# Reading a nanobody's interface with a bacterial zinc finger protein

The target was a bacterial CHC2-type zinc finger domain-containing protein, and the sequence used may be just one domain of it. The site comprised a helix running into a histidine-rich loop, a nearby patch, and the proline-rich C-terminal tail.

Target: MIEAPWTDAQVENLNRWQQSGHVHPFTCPNHHDASRVLIAKPDGWHCPGCEYTQTWAHAGMVLGPPPDPFQGLRR

Starting nanobody: QVQLQESGGGLVQAGGSLRLSCAASGNIDSNYSGGWYRQAPGKEREFVASINWGGNANYADSVKGRFTISRDNAKNTVYLQMNSLKPEDTAVYYCAVVVWDRYEPGTYDAYWGQGTQVTVSS

The predicted pose of the binder on its target:
Amino acid sequence: MIEAPWTDAQVENLNRWQQSGHVHPFTCPNHHDASRVLIAKPDGWHCPGCEYTQTWAHAGMVLGPPPDPFQGLRR
Amino acid sequence: QVQLQESGGGLVQAGGSLRLSCAASGNIDSNYSGGWYRQAPGKEREFVASINWGGNANYADSVKGRFTISRDNAKNTVYLQMNSLKPEDTAVYYCAVVVWDRYEPGTYDAYWGQGTQVTVSS
């Protein structure tokens, strides 16, 4: 895991991950009707629908969204 | 472990339609991307269509406007609606599913169906 504070590049990559649509985005654990999709800022993850924050991210996410696997998928 | 069951193939006249289904079972949730490939005898397997978790689809140029990929997350099933079929669409169609890892984001396991024959006669 990678602890906040994050660099501007890491924040950009984390938010690209959340918006990529390739995978289910990282979400707030609280149950509410507003969006639970977390937004990265330099000080951590923030929920847009409540006061939840998280100061760490998965290391793979700070590199940006994964490449499209179907362009190179082999049997 | 995930198993894929394809269905919906068959014989159809040119201009006709078929709907392929790929039902995923086993240890799977909605965090997957699905797709279809096809292979005619003596040819390389080619990409047909894919749909990611967010519902965004990609298509091979040869099928754009005629084929539509979709998914039903409640059933963990991926569909390929094939309209305006041509003899050139004749192939074995393979479902592929990429199941994304929950603990190492960006990694995945790939699963393949056994294939379903689509034959388009003139």
């Amino acid at each position: 895991m990678i602890e906040a504070p994050w660099t501007d590049a890491q924040v950009e990559n984390l938010n690209r991950w959340q918006q990529s649509g390739h995978v289910h985005p990282f979400t707030c654990p609280n149950h509410h009707d507003a969006s639970r999709v977390l937004i990265a800022k330099p000080d951590g993850w923030h929920c847009p629908g409540c006061e939840y924050t998280q100061t760490w991210a998965h290391a793979g996410m700070v590199l940006g969204p994964p490449p499209d696997p179907f362009q190179g998928l082999r049997r | 472990q995930v198993q894929l069951q394809e269905s919906g193939g068959g014989l159809v006249q040119a201009g006709g339609s078929l709907r392929l289904s790929c039902a995923a079972s086993g240890n799977i949730d909605s965090n997957y991307s699905g797709g279809w490939y096809r292979q005619a005898p003596g040819k390389e397997r080619e990409f047909v269509a894919s749909i990611n978790w967010g519902g965004n689809a990609n298509y091979a140029d040869s099928v754009k406007g005629r084929f539509t990929i979709s998914r039903d997350n409640a059933k963990n099933t991926v569909y390929l609606q094939m309209n305006s079929l041509k003899p050139e669409d004749t192939a074995v169609y393979y479902c592929a599913v990429v199941v994304w890892d929950r603990y190492e984001p960006g990694t995945y396991d790939a699963y393949w169906g056994q294939g379903t024959q689509v034959t388009v006669s003139s």

All structures and binding changes here were computed, not measured. Residues are numbered sequentially along each chain, without an antibody numbering scheme. Each mutant was compared with the parent, meaning the best design up to that point.

## CDR3 and the histidine loop

The first mutant combined S33M in the binder's CDR1 with P105W in CDR3, and neither it nor the parent was predicted to be the better binder. The model could not place either on the target with confidence, so there were no reliable contacts to compare. Neither replacement was kept.

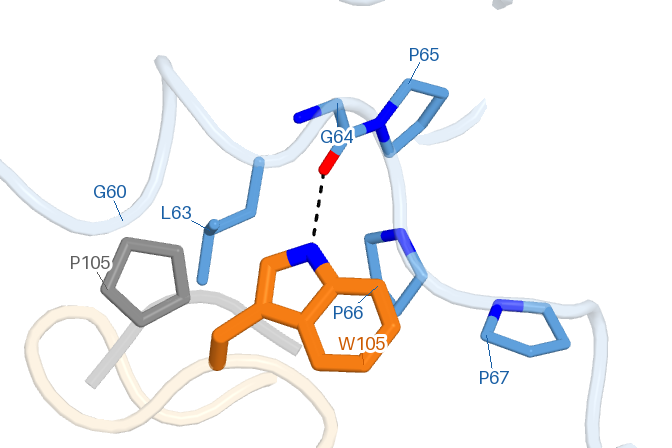
P105W near target P65, P66 and P67, with the old binder overlaid on the new pose, the old side chain in gray, the new in orange and the target in blue. Throughout, dashed lines are the polar contacts of just the one model drawn; the description keeps to bonds found in a majority of the models.

Following W100Y in CDR3, the target was predicted to be bound far better than by the parent. The complex now had a credible pose, with Y100 lying against target H22, V23, H24 and P69. An aromatic ring suits histidine and proline surfaces, but tryptophan has one too, so the contacts did not explain the preference. This mutant became the parent.

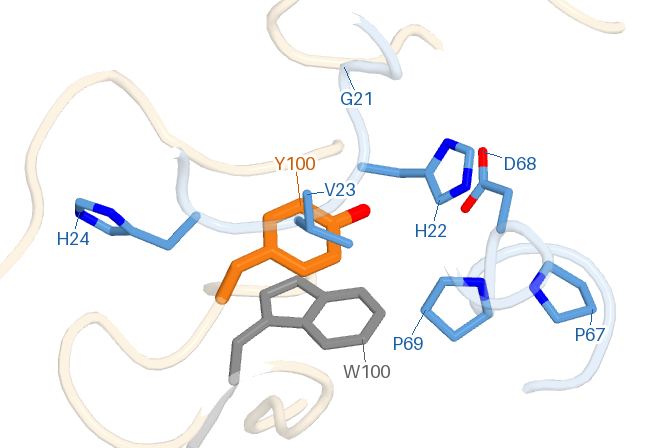
W100Y beside target H22, V23, H24 and P69.

After Y103T, also in CDR3, predicted binding was reduced. The tyrosine had only grazed target H58, while threonine made no lasting contact, and binder P105 lost its packing on H58 too. The larger ring may have helped hold this part of the loop in place. Y103 stayed.

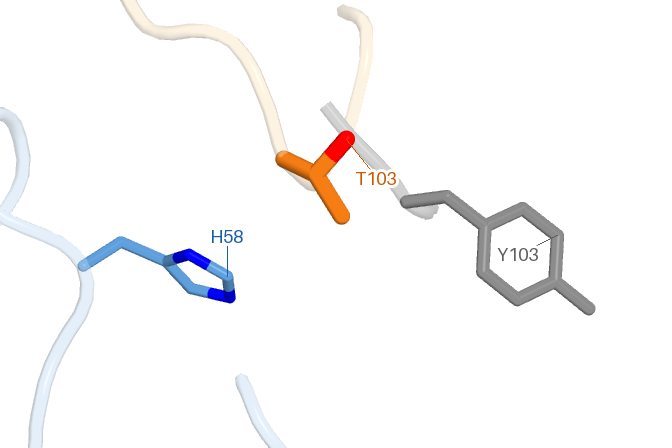
Y103T near target H58.

The bottom line on V99T plus Y100W in CDR3 was much poorer predicted binding. V99 had no stable contact to lose, but the Y100 contacts disappeared along with any reliable pose. This amounted to the starting design plus V99T, so the threonine evidently did not rescue it. The pair was dropped.

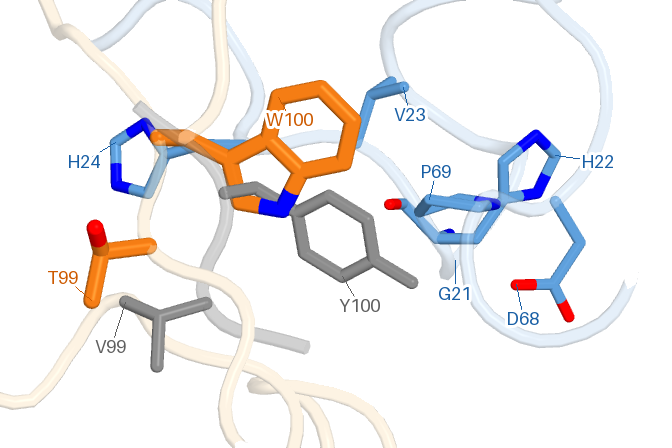
V99T and Y100W near target H22, V23, H24 and P69.

## The helix end and the tail

With G54R in CDR2, predicted binding went up. Glycine had merely brushed target G21. Arginine packed against Q19 and G21 and hydrogen-bonded to both the side chain and backbone of Q19, although binder W53 lost its packing on V23. A long hydrogen-bond donor plausibly suited this polar helix end, and R54 was carried forward.

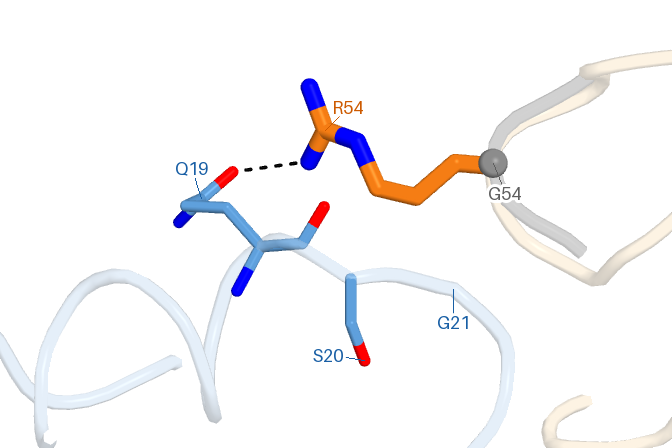
G54R beside target Q19, S20 and G21.

Between the parent and the A110P mutant, the parent was by far the better predicted binder. Alanine, near the end of CDR3, had lightly touched target L73, whereas proline left no dependable pose. Proline restricts the backbone and lacks an amide hydrogen, so it may have distorted the base of the loop. It was discarded.

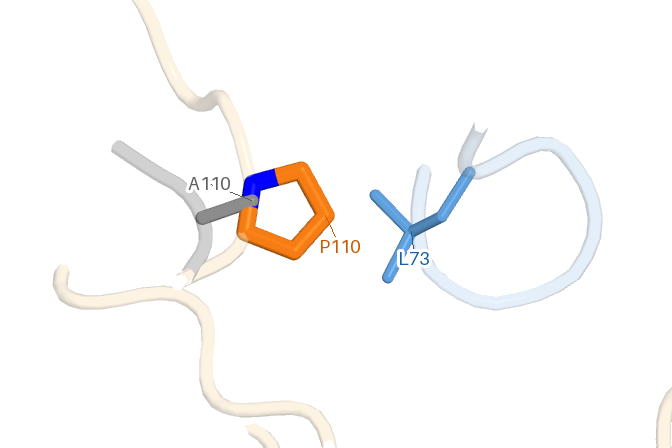
A110P near target L73, with the mutant overlaid on the earlier design's pose.

Following N31H in CDR1 and A110V in CDR3, the target was expected to be bound better than by the parent. H31 retained asparagine's packing on target H24 and P25 and added a hydrogen bond to H24. V110 turned a glancing touch on L73 into hydrophobic packing, and binder S33 gained contact with F70. Either replacement could have supplied the benefit, and both entered the parent.

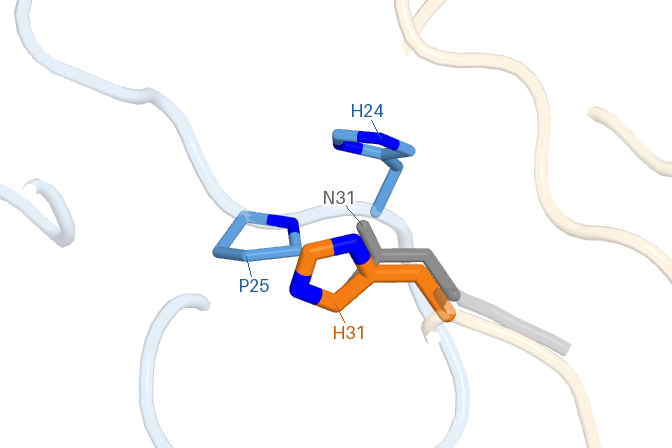
N31H beside target H24 and P25.

## Around the edges of the site

After E104I and D109T in CDR3, predicted binding was essentially unaltered. Neither position contacted the target consistently, before or after, which probably explains why removing two negative charges mattered so little. The parent stood.

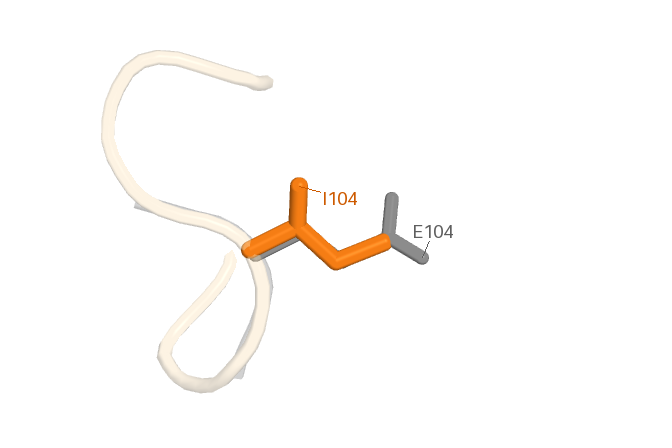
E104I, with no target residue close enough to draw.

For Y108I in CDR3, the verdict was much poorer predicted binding. Isoleucine still packed on target P69, as tyrosine had, but its neighbours shifted. Binder V98 gained P69, Y100 left H24 and picked up P66 and the P67 backbone, and H31 lost its hydrogen bond to H24. The broad ring may have braced CDR3 in a way a branched side chain could not, and Y108 was retained.

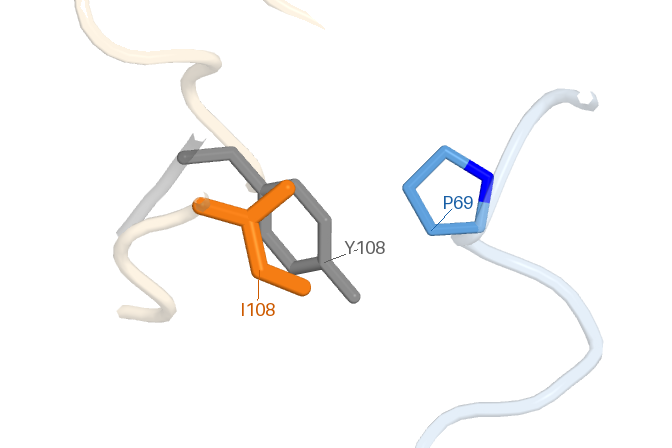
Y108I beside target P69.

With A57T in CDR2, predicted binding stayed about level. Neither side chain engaged the target steadily. Binder D29 lost a hydrogen bond to target H24 at no apparent cost, and the parent was unchanged.

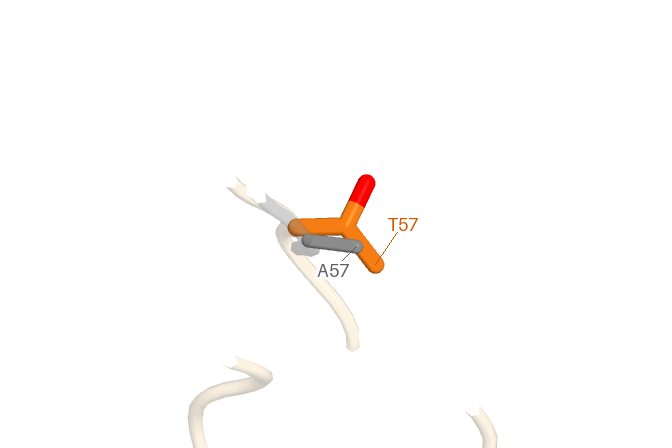
A57T, with no target residue within drawing range.

Of the parent and the H31L mutant, the parent was predicted to bind far better. Histidine had offered target H24 a hydrogen bond while packing on H24 and P25, but with leucine this CDR1 position gave no trustworthy pose. Since asparagine had also supported a pose, the spot seemed to favor a polar side chain. H31 remained.

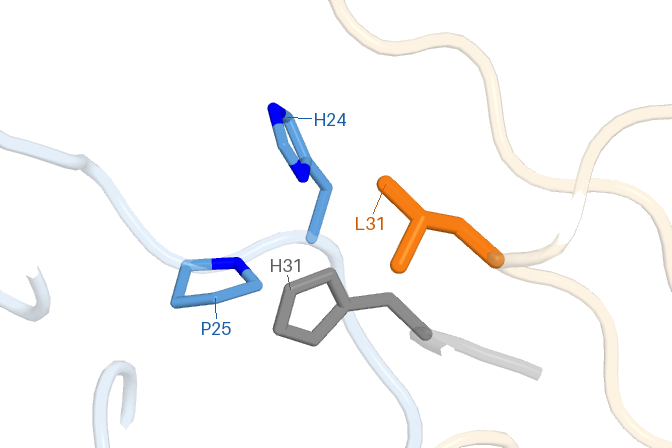
H31L near target H24 and P25.

Given E104I alone, the target was predicted to be bound about as well as by the parent. This CDR3 position again made no persistent contact with either side chain, in line with the earlier double mutant. The replacement was not adopted.

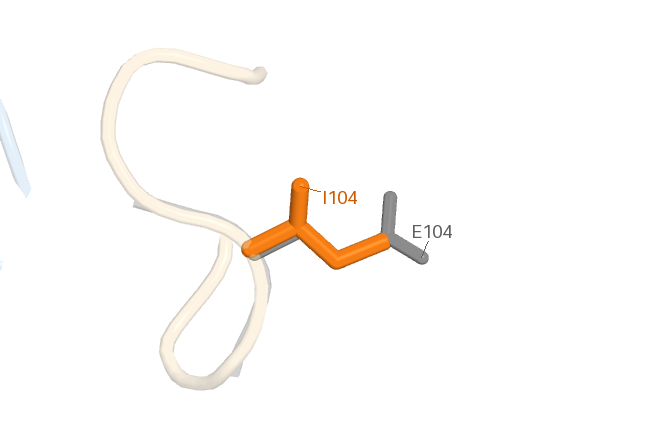
E104I on its own, with no target residue near enough to show.

## Both flanks of the histidine loop

Following Y100W, modelled binding was about the same. Tryptophan covered the same target residues as tyrosine, adding P66 and a hydrogen bond to the H22 backbone. Binder D29, W53 and P105 gained packing, while hydrogen bonds from H31 to H24, N52 to the S20 backbone and R54 to the Q19 side chain vanished. Tyrosine stayed, but its earlier advantage evidently depended on context: with H31, R54 and V110 present, either ring served.

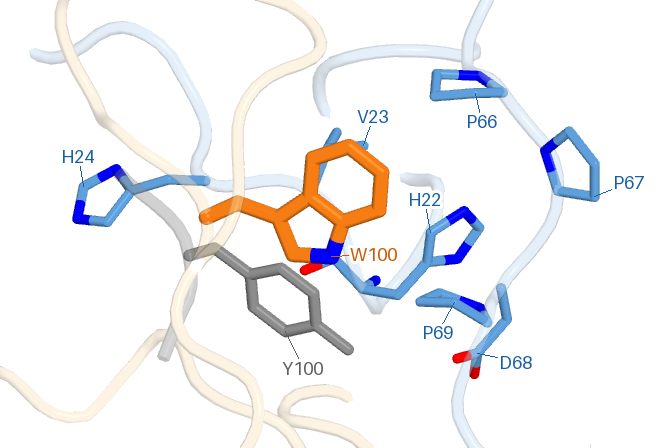
Y100W among target H22, V23, H24, P66 and P69.

The bottom line on Y100N was much poorer predicted binding. Asparagine hydrogen-bonded to the target's H22 backbone and still touched V23 and H24, but gave up packing on H22 and P69. H31 and N52 lost hydrogen bonds, as they had with tryptophan, so the likelier cause was the missing ring between loop and tail. Y100 was kept.

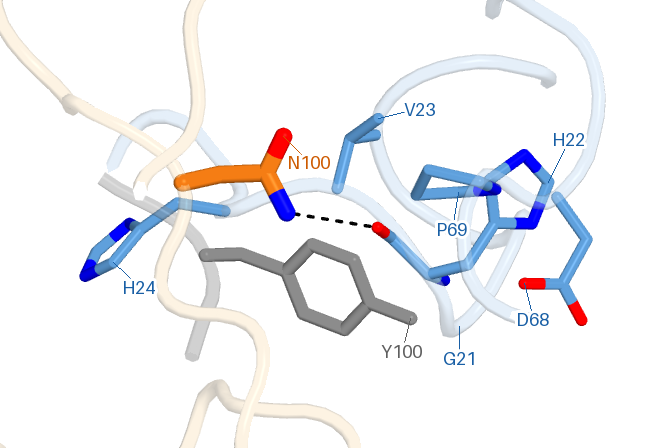
Y100N near target H22, V23, H24 and P69.

With R54W in CDR2 and V98F in CDR3, predicted binding went down sharply. W54 kept the packing on target Q19 and G21 and the backbone hydrogen bond, losing only the bond to Q19's side chain. F98 held F70 but traded L73 for P69. In the binder's framework, Y37 lost hydrogen bonds to the Q71 and L73 backbones and R45 left R75, though F47 gained R74. The bulkier F98 may have displaced the tail, but the two replacements were never separated. Both were dropped.

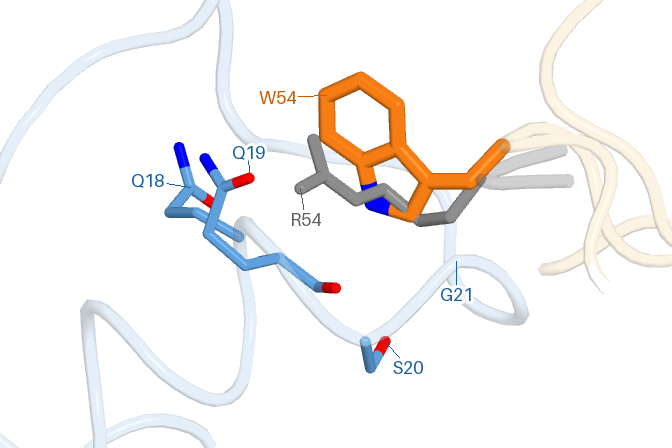
R54W beside target Q19, S20 and G21.

Comparing W53K in CDR2 with the parent, the model strongly favored the parent for binding. Lysine preserved the packing and backbone-to-backbone hydrogen bond with target G21, but lost tryptophan's other bonds to the G21 and V23 backbones and its packing on P25. Binder H31's bond to H24 also went, as did Y100's packing there and P105's on H58, despite new contacts along the tail. A flexible lysine probably could not replace a rigid ring that both packed and donated hydrogen bonds. W53 stayed.

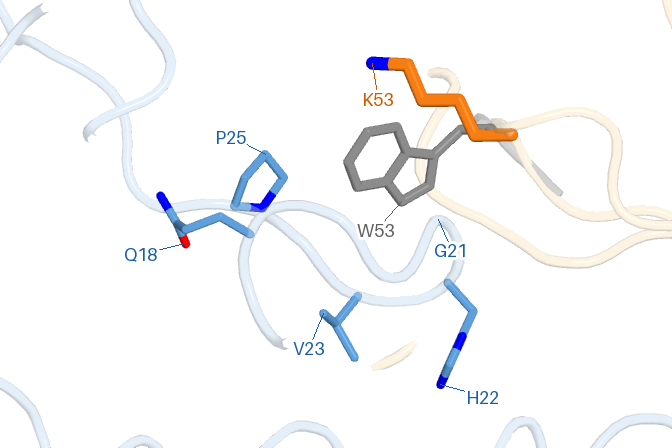
W53K near target G21, V23 and P25.

## The whole interface

The best design carried N31H, G54R, W100Y and A110V. It had a confidently modelled interface and was predicted to bind far better than the starting nanobody.

Final nanobody: QVQLQESGGGLVQAGGSLRLSCAASGNIDSHYSGGWYRQAPGKEREFVASINWRGNANYADSVKGRFTISRDNAKNTVYLQMNSLKPEDTAVYYCAVVVYDRYEPGTYDVYWGQGTQVTVSS

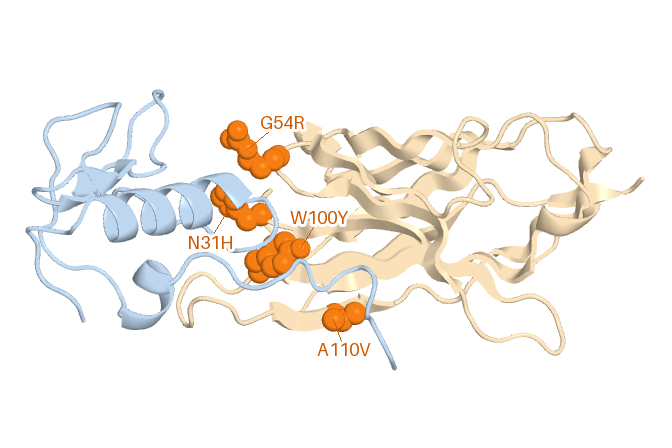
The final complex, with the target in pale blue, the binder in pale orange and side chains that differ from the start as orange spheres.

The predictions favored a binder that held the histidine loop and the tail together. That meant an aromatic ring at binder position 100 spanning target H22 to H24 and P69, tryptophan at 53 against G21 and P25, and tyrosine at 108 on P69. Polar partners suited the rest of this stretch, with histidine at 31 for H24 and arginine at 54 for Q19.

On the tail, target F70 and L73 sat against compact valines at 98 and, for L73, 110, backed by framework Y37, F47 and W112. Near H58, the model preferred tyrosine to threonine at 103, while positions 57, 104 and 109 seemed indifferent to the replacements tried. The predictions argued against proline at 110, leucine at 31, the pairing of W54 with F98, and giving up the rings at 53, 100 or 108.